# Nanobody designs against a Sphingomonadaceae plasmid stabilization protein

Target, plasmid stabilization protein: MRSLRISARAQAQLRKISAYIARESGHRGLADAFRRRLVQKGRRLASFPGTLGTARTDLGPDIRSTPVANYILIFRYTADTVDVLAVLHASCDTIAHFEAG

Starting nanobody (both chains are numbered sequentially): QVQLQESGGGLVQAGGSLRLSCAASEHTFNAFAMGWFRQAPGKEREFVAAITTYDGSTYYADSVKGRFTISRDNAKRTQYLQMSSLKPEDTAVYYCAALRLGPPGQPGGVYLYWGQGTQVTVSS

Folding the sequences together gives this model.
């Protein structure tokens, strides 16, 4: 069973999404709900004995993606971890936004 | 057209109960979350309750916890707010809302759709 890691980039993206929900809804608990859904998805990826998601060789070796709501979670497997590298909106140019940083 | 339509408001005595309904379109019913806000005269609109679509988790303002219950009926594309132990302070226009993440048309956008509102008046 692998552990879940969330990169500094992905954490910043999650905070931005949560801040947006907090501003629009006025409720902190609801703003955190998206983060909990992403963590739940990440834990499923980490607990599965194989690999899940779609291979994204266009983004790099060992890069995979999976949807979470209207966002795309960009991640990779290592021997011991699932590394969440980015959280991007599904309507974005994924290659451009992932490479820009 | 009409994305969210509230019903069930009215006049009720303190301590009474009332059930609000919100008919939704497929677009608004399948949002990230649906919920209720309220606005009393001269006050800002405030959060009351929400339910996340994907797992049914519920969220309540502290002022209504234990008295209000939010729920969904998928077959009717309707959400409900069951209000109990009503107080004069609950008097407000209640708005059904749907919170969608992302599309259409704006990357990273969050859209909060609103109904027209239904009046709830709690008399002493």
């Amino acid at each position: 069973m692998r552990s879940l890691r969330i990169s500094a980039r992905a954490q910043a993206q999650l905070r931005k999404i949560s801040a947006y929900i907090a501003r629009e809804s006025g409720h902190r608990g609801l703003a955190d709900a998206f983060r909990r859904r992403l963590v739940q998805k990440g834990r499923r990826l980490a607990s599965f004995p194989g690999t899940l998601g779609t291979a994204r060789t266009d983004l790099g070796p060992d890069i995979r993606s999976t949807p979470v709501a209207n966002y795309i979670l960009i991640f990779r497997y290592t021997a011991d971890t699932v590394d969440v590298l980015a959280v991007l909106h599904a309507s974005c140019d994924t290659i451009a936004h992932f490479e820009a940083g | 057209q009409v994305q969210l339509q509230e019903s069930g408001g009215g006049l009720v005595q303190a301590g009474g109960s009332l059930r609000l309904s919100c008919a939704a379109s497929e677009h608004t019913f399948n949002a990230f979350a649906m919920g209720w806000f309220r606005q009393a005269p001269g006050k800002e609109r405030e959060f009351v309750a929400a339910i996340t679509t994907y797992d049914g988790s519920t969220y309540y303002a502290d002022s209504v916890k234990g008295r209000f219950t939010i729920s969904r009926d998928n077959a009717k594309r309707t959400q409900y707010l069951q209000m109990s132990s009503l107080k004069p302070e609950d008097t407000a226009v209640y708005y059904c809302a749907a919170l969608r993440l992302g599309p259409p048309g704006q990357p990273g956008g969050v859209y909060l759709y609103w109904g027209q509102g239904t009046q709830v008046t709690v008399s002493s």

All structures and binding changes here are computational predictions, not experimental observations.

## CDR2 and CDR3

The first design combines p.Thr52Tyr and p.Gly109Ile, and its predicted affinity is lower than that of the start, our initial baseline. Binder Thr52 only grazes target Leu30 and Ala33, as Gly109 does target Tyr20. The variant cannot be placed reliably, perhaps because these margins have little room for bulk.

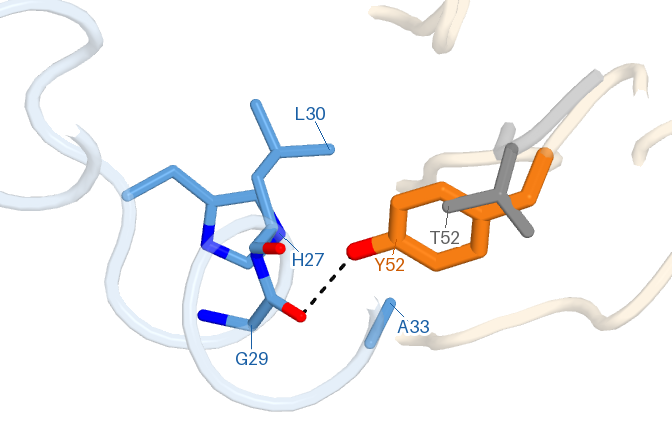
Close-up of p.Thr52Tyr with target His27, Gly29, Leu30 and Ala33, showing the old side chain in gray, the new in orange and target residues in blue. Only one of the repeated predictions is pictured each time, with dashes for its possible hydrogen bonds; only those that persist from model to model count as bonds in the text.

Pairing p.Tyr54His with p.Leu101Glu is computed to be unfavorable. Binder Tyr54 hydrogen-bonds to the backbone of target Ala33 and rests on Arg37, while binder Leu101 sits against target Ile21, Phe34 and Tyr71. No dependable pose emerges, but a carboxylate would probably suit that hydrophobic patch poorly.

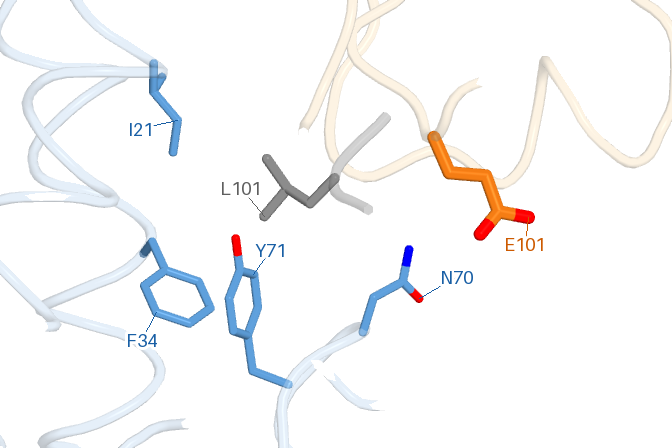
p.Leu101Glu laid onto the earlier design's pose, with target Ile21, Phe34, Asn70 and Tyr71.

## Along the CDR3 loop

With p.Leu99Pro and p.Gly108Ile, the design comes out behind in the prediction. Binder Leu99 lightly touches target Ile21, Ser25 and Leu30, and Gly108 skirts target Tyr20, Tyr71 and His89. The new pose is uncertain; both replacements restrict the backbone and may distort the loop.

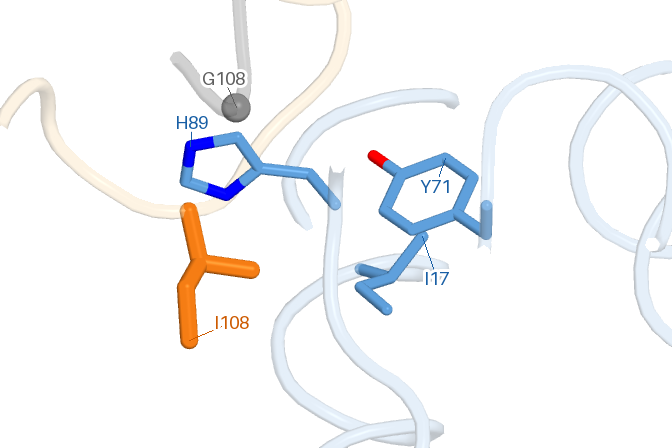
p.Gly108Ile with target Ile17, Tyr71 and His89.

The changes p.Pro107Val and p.Gly108Asp leave predicted affinity about the same. Binder position 107 loses its faint contact with target His89 and Cys92, while Asp108 makes a backbone hydrogen bond to target Tyr71. Glycine therefore seems dispensable at 108, but the baseline stays.

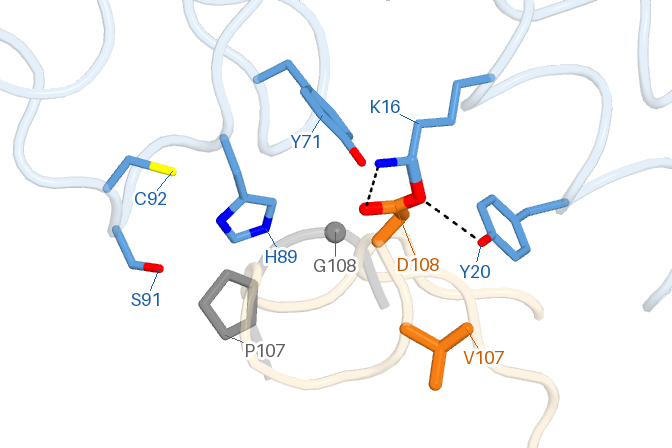
p.Pro107Val and p.Gly108Asp with target Lys16, Tyr20, Tyr71, His89, Ser91 and Cys92.

Next come p.Gly105Asp and p.Leu112Trp, together far superior by the score. Binder Leu112 lay against target Glu24; the larger tryptophan covers target Ser25 and Leu30 and hydrogen-bonds to the Ser25 backbone. Binder position 105 has no persistent contact before or after. Binder Tyr54 trades its bond to target Ala33 for bonds to Gln40 and Arg44, and binder Phe37 and Leu101 leave target Ser25 and Tyr71, respectively. The gain may reflect this wider resettling, and both changes enter the baseline.

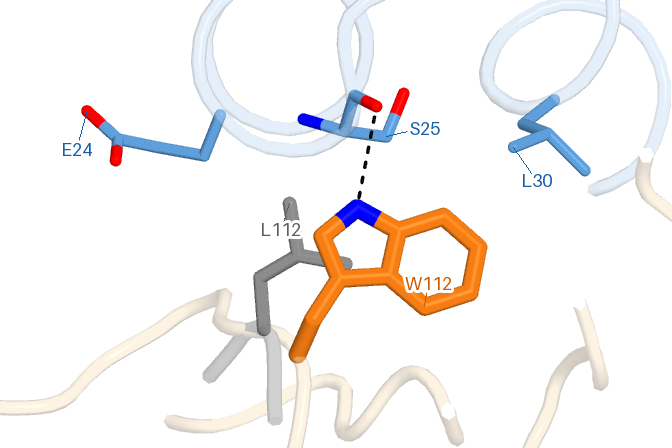
p.Leu112Trp with target Glu24, Ser25 and Leu30.

## CDR1 and the flanks of CDR3

Predicted affinity is higher with p.Phe32Tyr and p.Val110Ile. Binder Phe32 packed against target Ala33 and Phe34. Tyrosine rests on target Leu30 and Phe34 and hydrogen-bonds to their backbones, a plausible benefit of its hydroxyl. Binder Ile110 meets target Tyr20, Ile21 and Glu24 as valine did, perhaps more snugly. Although binder Tyr54 loses its packing on target Gln40 and its bond to Arg44, both changes are kept.

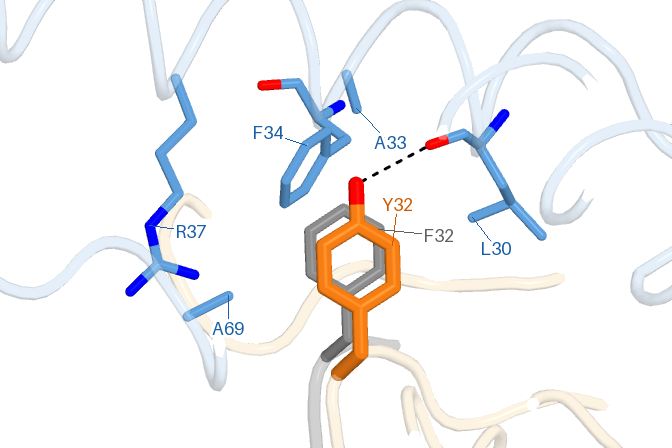
p.Phe32Tyr with target Leu30, Ala33, Phe34, Arg37 and Ala69.

A design carrying p.Leu101Arg and p.Ile110Tyr falls far behind in the prediction and has no trustworthy pose. Both original binder residues touch target Ile21, with Leu101 also against Phe34. A charge at one position and a large ring at the other could each disturb this nonpolar packing.

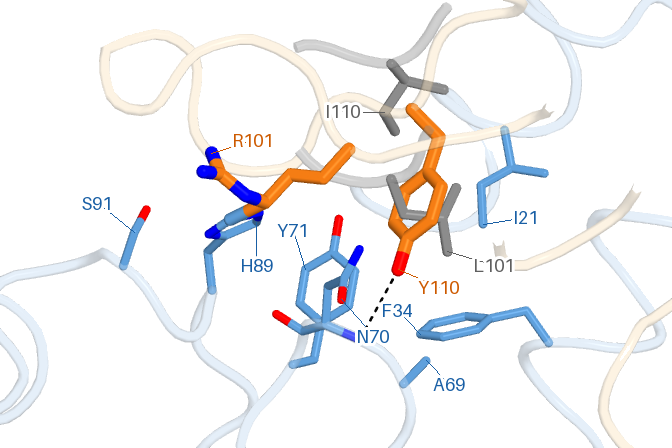
p.Leu101Arg and p.Ile110Tyr with target Ile21, Phe34, Ala69, Asn70, Tyr71, His89 and Ser91.

Introducing p.Arg100His and p.Trp112His is computed to be favorable, giving a new baseline. Neither histidine holds a steady contact, so the tryptophan's interactions with target Ser25 and Leu30 vanish and appear not to be essential. Elsewhere, binder Phe47 gains packing on target Gly26, binder Pro104 on target Lys16, and binder Ile110 on target Ser25. The changed residues' own contacts do not explain the result.

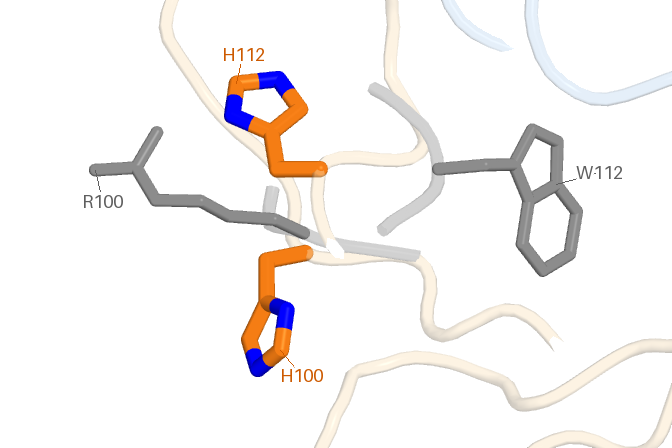
p.Arg100His and p.Trp112His, with the old binder laid onto the new pose and no target residue close enough to draw.

## Around target His27 to Arg36

Combining p.Tyr32Pro and p.Tyr59Ser gives much lower predicted affinity. Binder Tyr59 lies across target His27, Gly29 and Leu30 and hydrogen-bonds to Arg36. Serine is probably too short for both jobs, and proline lacks the hydroxyl of binder Tyr32. The complex cannot be modelled with confidence.

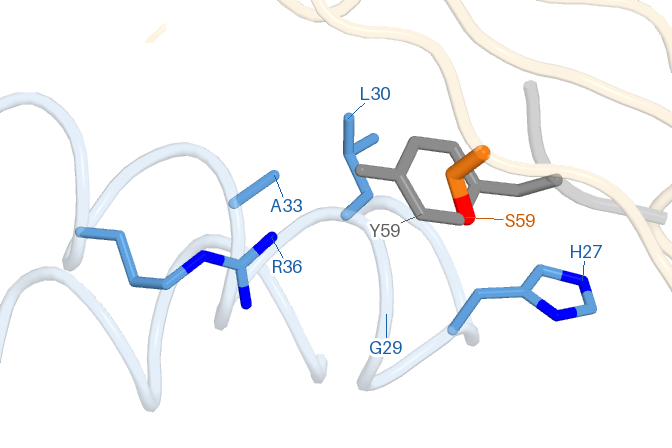
p.Tyr59Ser with target His27, Gly29, Leu30, Ala33 and Arg36.

The design with p.Ser57Pro and p.Pro104Ser is markedly inferior by the score. Binder position 57 just brushes target Arg36 either way. Binder Pro104 nestles among target Lys16, Ile17, Tyr20 and Tyr71, whereas serine keeps only Tyr20, adding a backbone hydrogen bond to it. Binder Tyr54 also loses target Gln40, and binder Ile110 and Tyr111 lose contacts with target Ser25. Proline's rigid, nonpolar ring may both fill its site and brace CDR3.

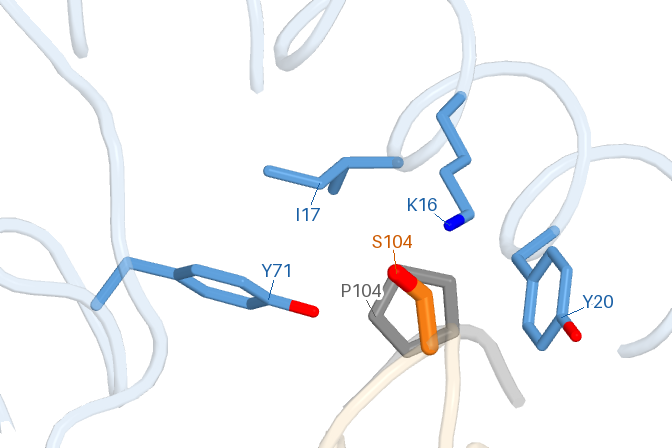
p.Pro104Ser with target Lys16, Ile17, Tyr20 and Tyr71.

Together, p.Ser57Ile and p.Tyr59Thr are computed to be strongly unfavorable. Binder Ile57 gains packing on target Ala33, but Thr59 retains only target His27, giving up Gly29, Leu30 and the Arg36 bond. Binder Phe47 and Tyr54 also release target Gly26 and Gln40, respectively. The added contact apparently cannot offset these losses.

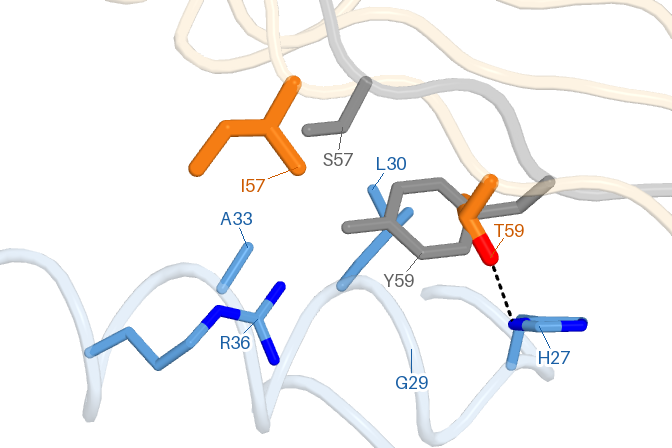
p.Ser57Ile and p.Tyr59Thr with target His27, Gly29, Leu30, Ala33 and Arg36.

## CDR3 against the target's helix and strands

Applying p.Pro103Gly and p.Ile110Val puts the design far behind in the prediction. Binder Pro103 packs against target His89, which glycine hardly reaches. Binder Ile110 spans target Tyr20, Ile21, Glu24 and Ser25, while valine merely skims Glu24, although binder Tyr32 gains target Ala69. Valine packed well in earlier designs, so a loosened loop may matter as much as the missing methyl group.

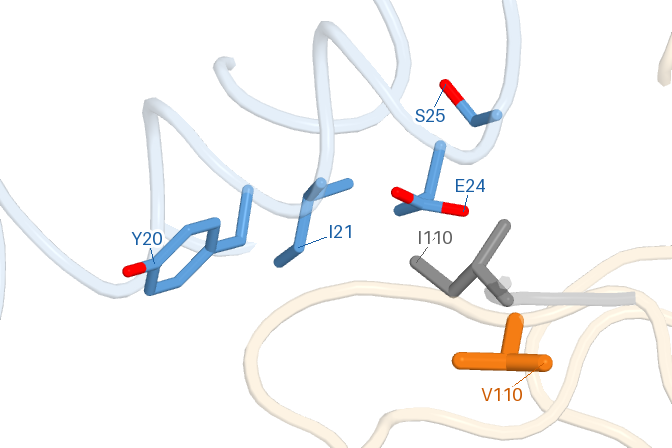
p.Ile110Val with target Tyr20, Ile21, Glu24 and Ser25.

For p.Leu101Arg with p.Pro104Ala, predicted affinity is far lower, and no reliable pose is found. In the baseline, binder Leu101 and Pro104 both lean on target Tyr71 amid other nonpolar contacts. Every charged replacement at 101 so far has lost ground, though always alongside another change.

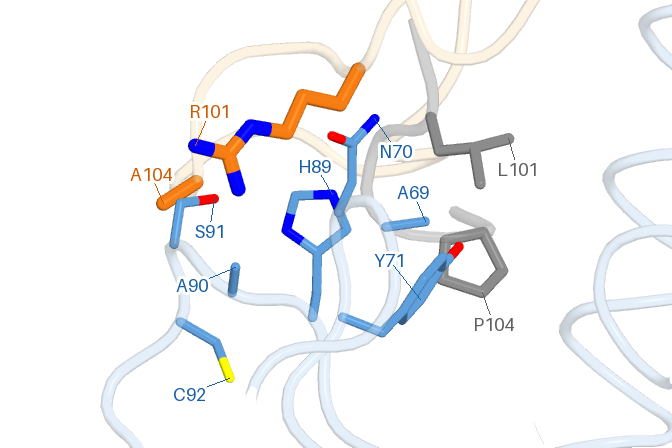
p.Leu101Arg and p.Pro104Ala with target Ala69, Asn70, Tyr71, His89, Ala90, Ser91 and Cys92.

## The binder's tyrosines and neighboring loops

By the score, p.Tyr32Met with p.Pro104Gln is greatly inferior. Binder Met32 packs on target Leu30 and Phe34 without tyrosine's hydrogen bonds. Binder Gln104 keeps target Lys16 and Tyr20, drops Ile17, and hydrogen-bonds to Tyr71 instead of packing on it. Binder Asp55 gains a salt bridge to target Arg36, while binder Tyr60 and Leu99 lose target His27 and Ser25, respectively. The new polar contacts seem a poor exchange.

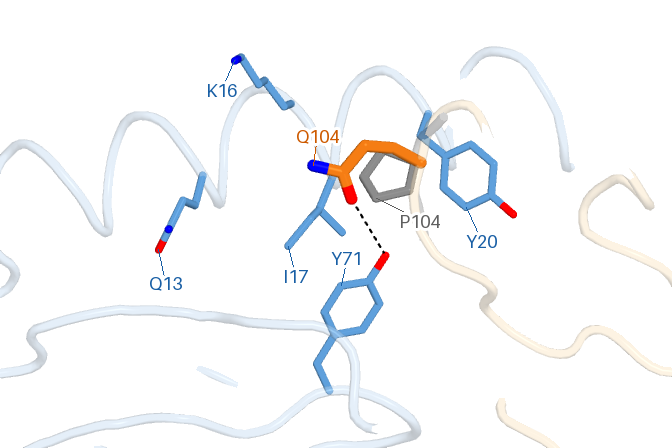
p.Pro104Gln with target Gln13, Lys16, Ile17, Tyr20 and Tyr71.

The pair p.Tyr32Pro and p.Tyr54Phe is computed to be highly unfavorable. Binder Pro32 still touches target Phe34, and Phe54 spreads over target Ala33, Phe34 and Arg37. However, the hydrogen bonds of both replaced tyrosines disappear, as does that of binder Tyr59 to target Arg36. Extra packing around target Ala33 and Phe34 does not compensate, suggesting that the hydroxyls help set the pose.

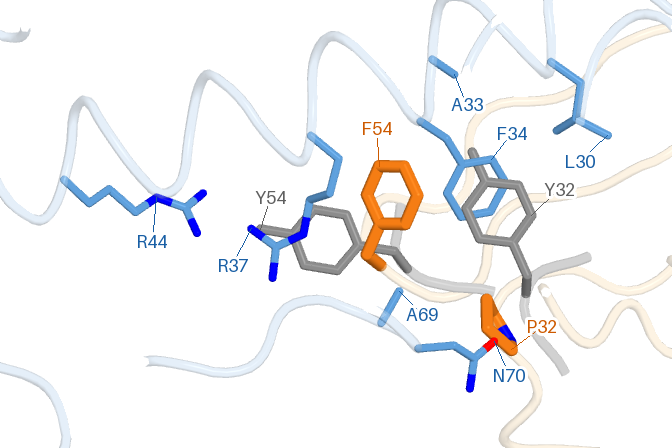
p.Tyr32Pro and p.Tyr54Phe with target Leu30, Ala33, Phe34, Arg37, Arg44, Ala69 and Asn70.

Predicted affinity is much lower with p.Tyr59Asn and p.Leu99Val, and the pose is unresolved. Binder Leu99 rests on target Ser25, which valine may not reach. Asparagine, like serine and threonine, probably cannot reproduce binder Tyr59's span from target His27 to Arg36.

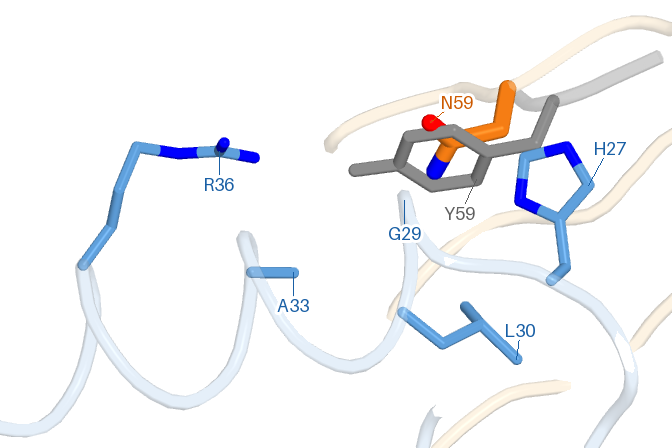
p.Tyr59Asn with target His27, Gly29, Leu30, Ala33 and Arg36.

The design bearing p.Asp105Arg and p.Gly109Ser comes out far behind in the prediction. In the current baseline, binder Asp105 forms a salt bridge with target Lys16. Arginine loses it and only grazes target His97, consistent with like charges repelling. Binder position 109 stays marginal to target Glu24, while binder Tyr54 switches from target Gln40 to the Ala33 backbone.

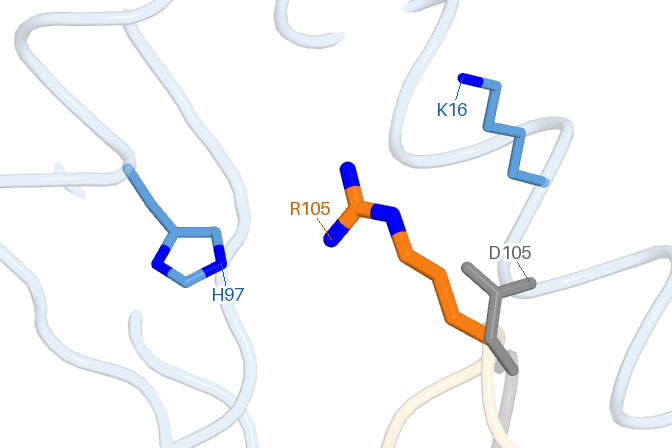
p.Asp105Arg with target Lys16 and His97.

## What the target wants

The best design carries p.Phe32Tyr, p.Arg100His, p.Gly105Asp, p.Val110Ile and p.Leu112His relative to the start. Its predicted affinity is far higher, and its interface is modelled with confidence.

Final sequence: QVQLQESGGGLVQAGGSLRLSCAASEHTFNAYAMGWFRQAPGKEREFVAAITTYDGSTYYADSVKGRFTISRDNAKRTQYLQMSSLKPEDTAVYYCAALHLGPPDQPGGIYHYWGQGTQVTVSS

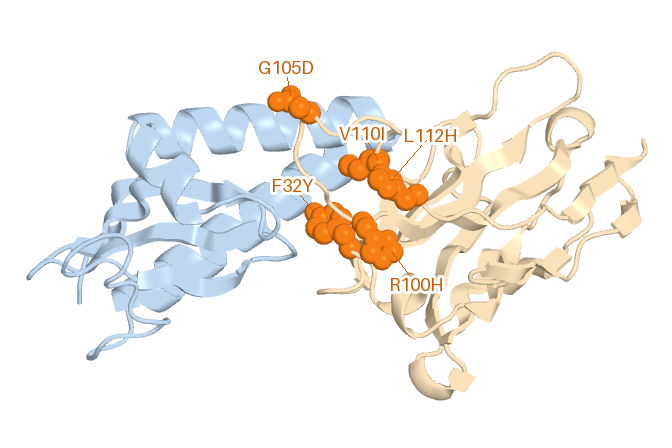
The whole final complex, with the target pale blue, the binder pale orange and side chains differing from the start as orange spheres.

Because changes always came in pairs, preferences at single positions are inferences. The predictions favor tyrosines that both pack and hydrogen-bond: binder Tyr32 at target Leu30 and Phe34, binder Tyr54 at target Arg37 and Gln40, and binder Tyr59 from target His27 to Arg36. Binder Phe47, Ala50 and Tyr60 support this side of the interface.

In CDR3, they favor nonpolar side chains: Leu101 against target Ile21, Phe34 and Tyr71, Pro103 against target His89, Pro104 between target Lys16, Ile17, Tyr20 and Tyr71, and Ile110 along target Tyr20 to Ser25. An acidic residue at binder position 105 complements target Lys16, while positions 100 and 112 need no direct contact.

The predictions disfavor charge at binder position 101, a positive charge at 105, short side chains at 59, and loss of the tyrosine hydroxyls or the prolines at 103 and 104.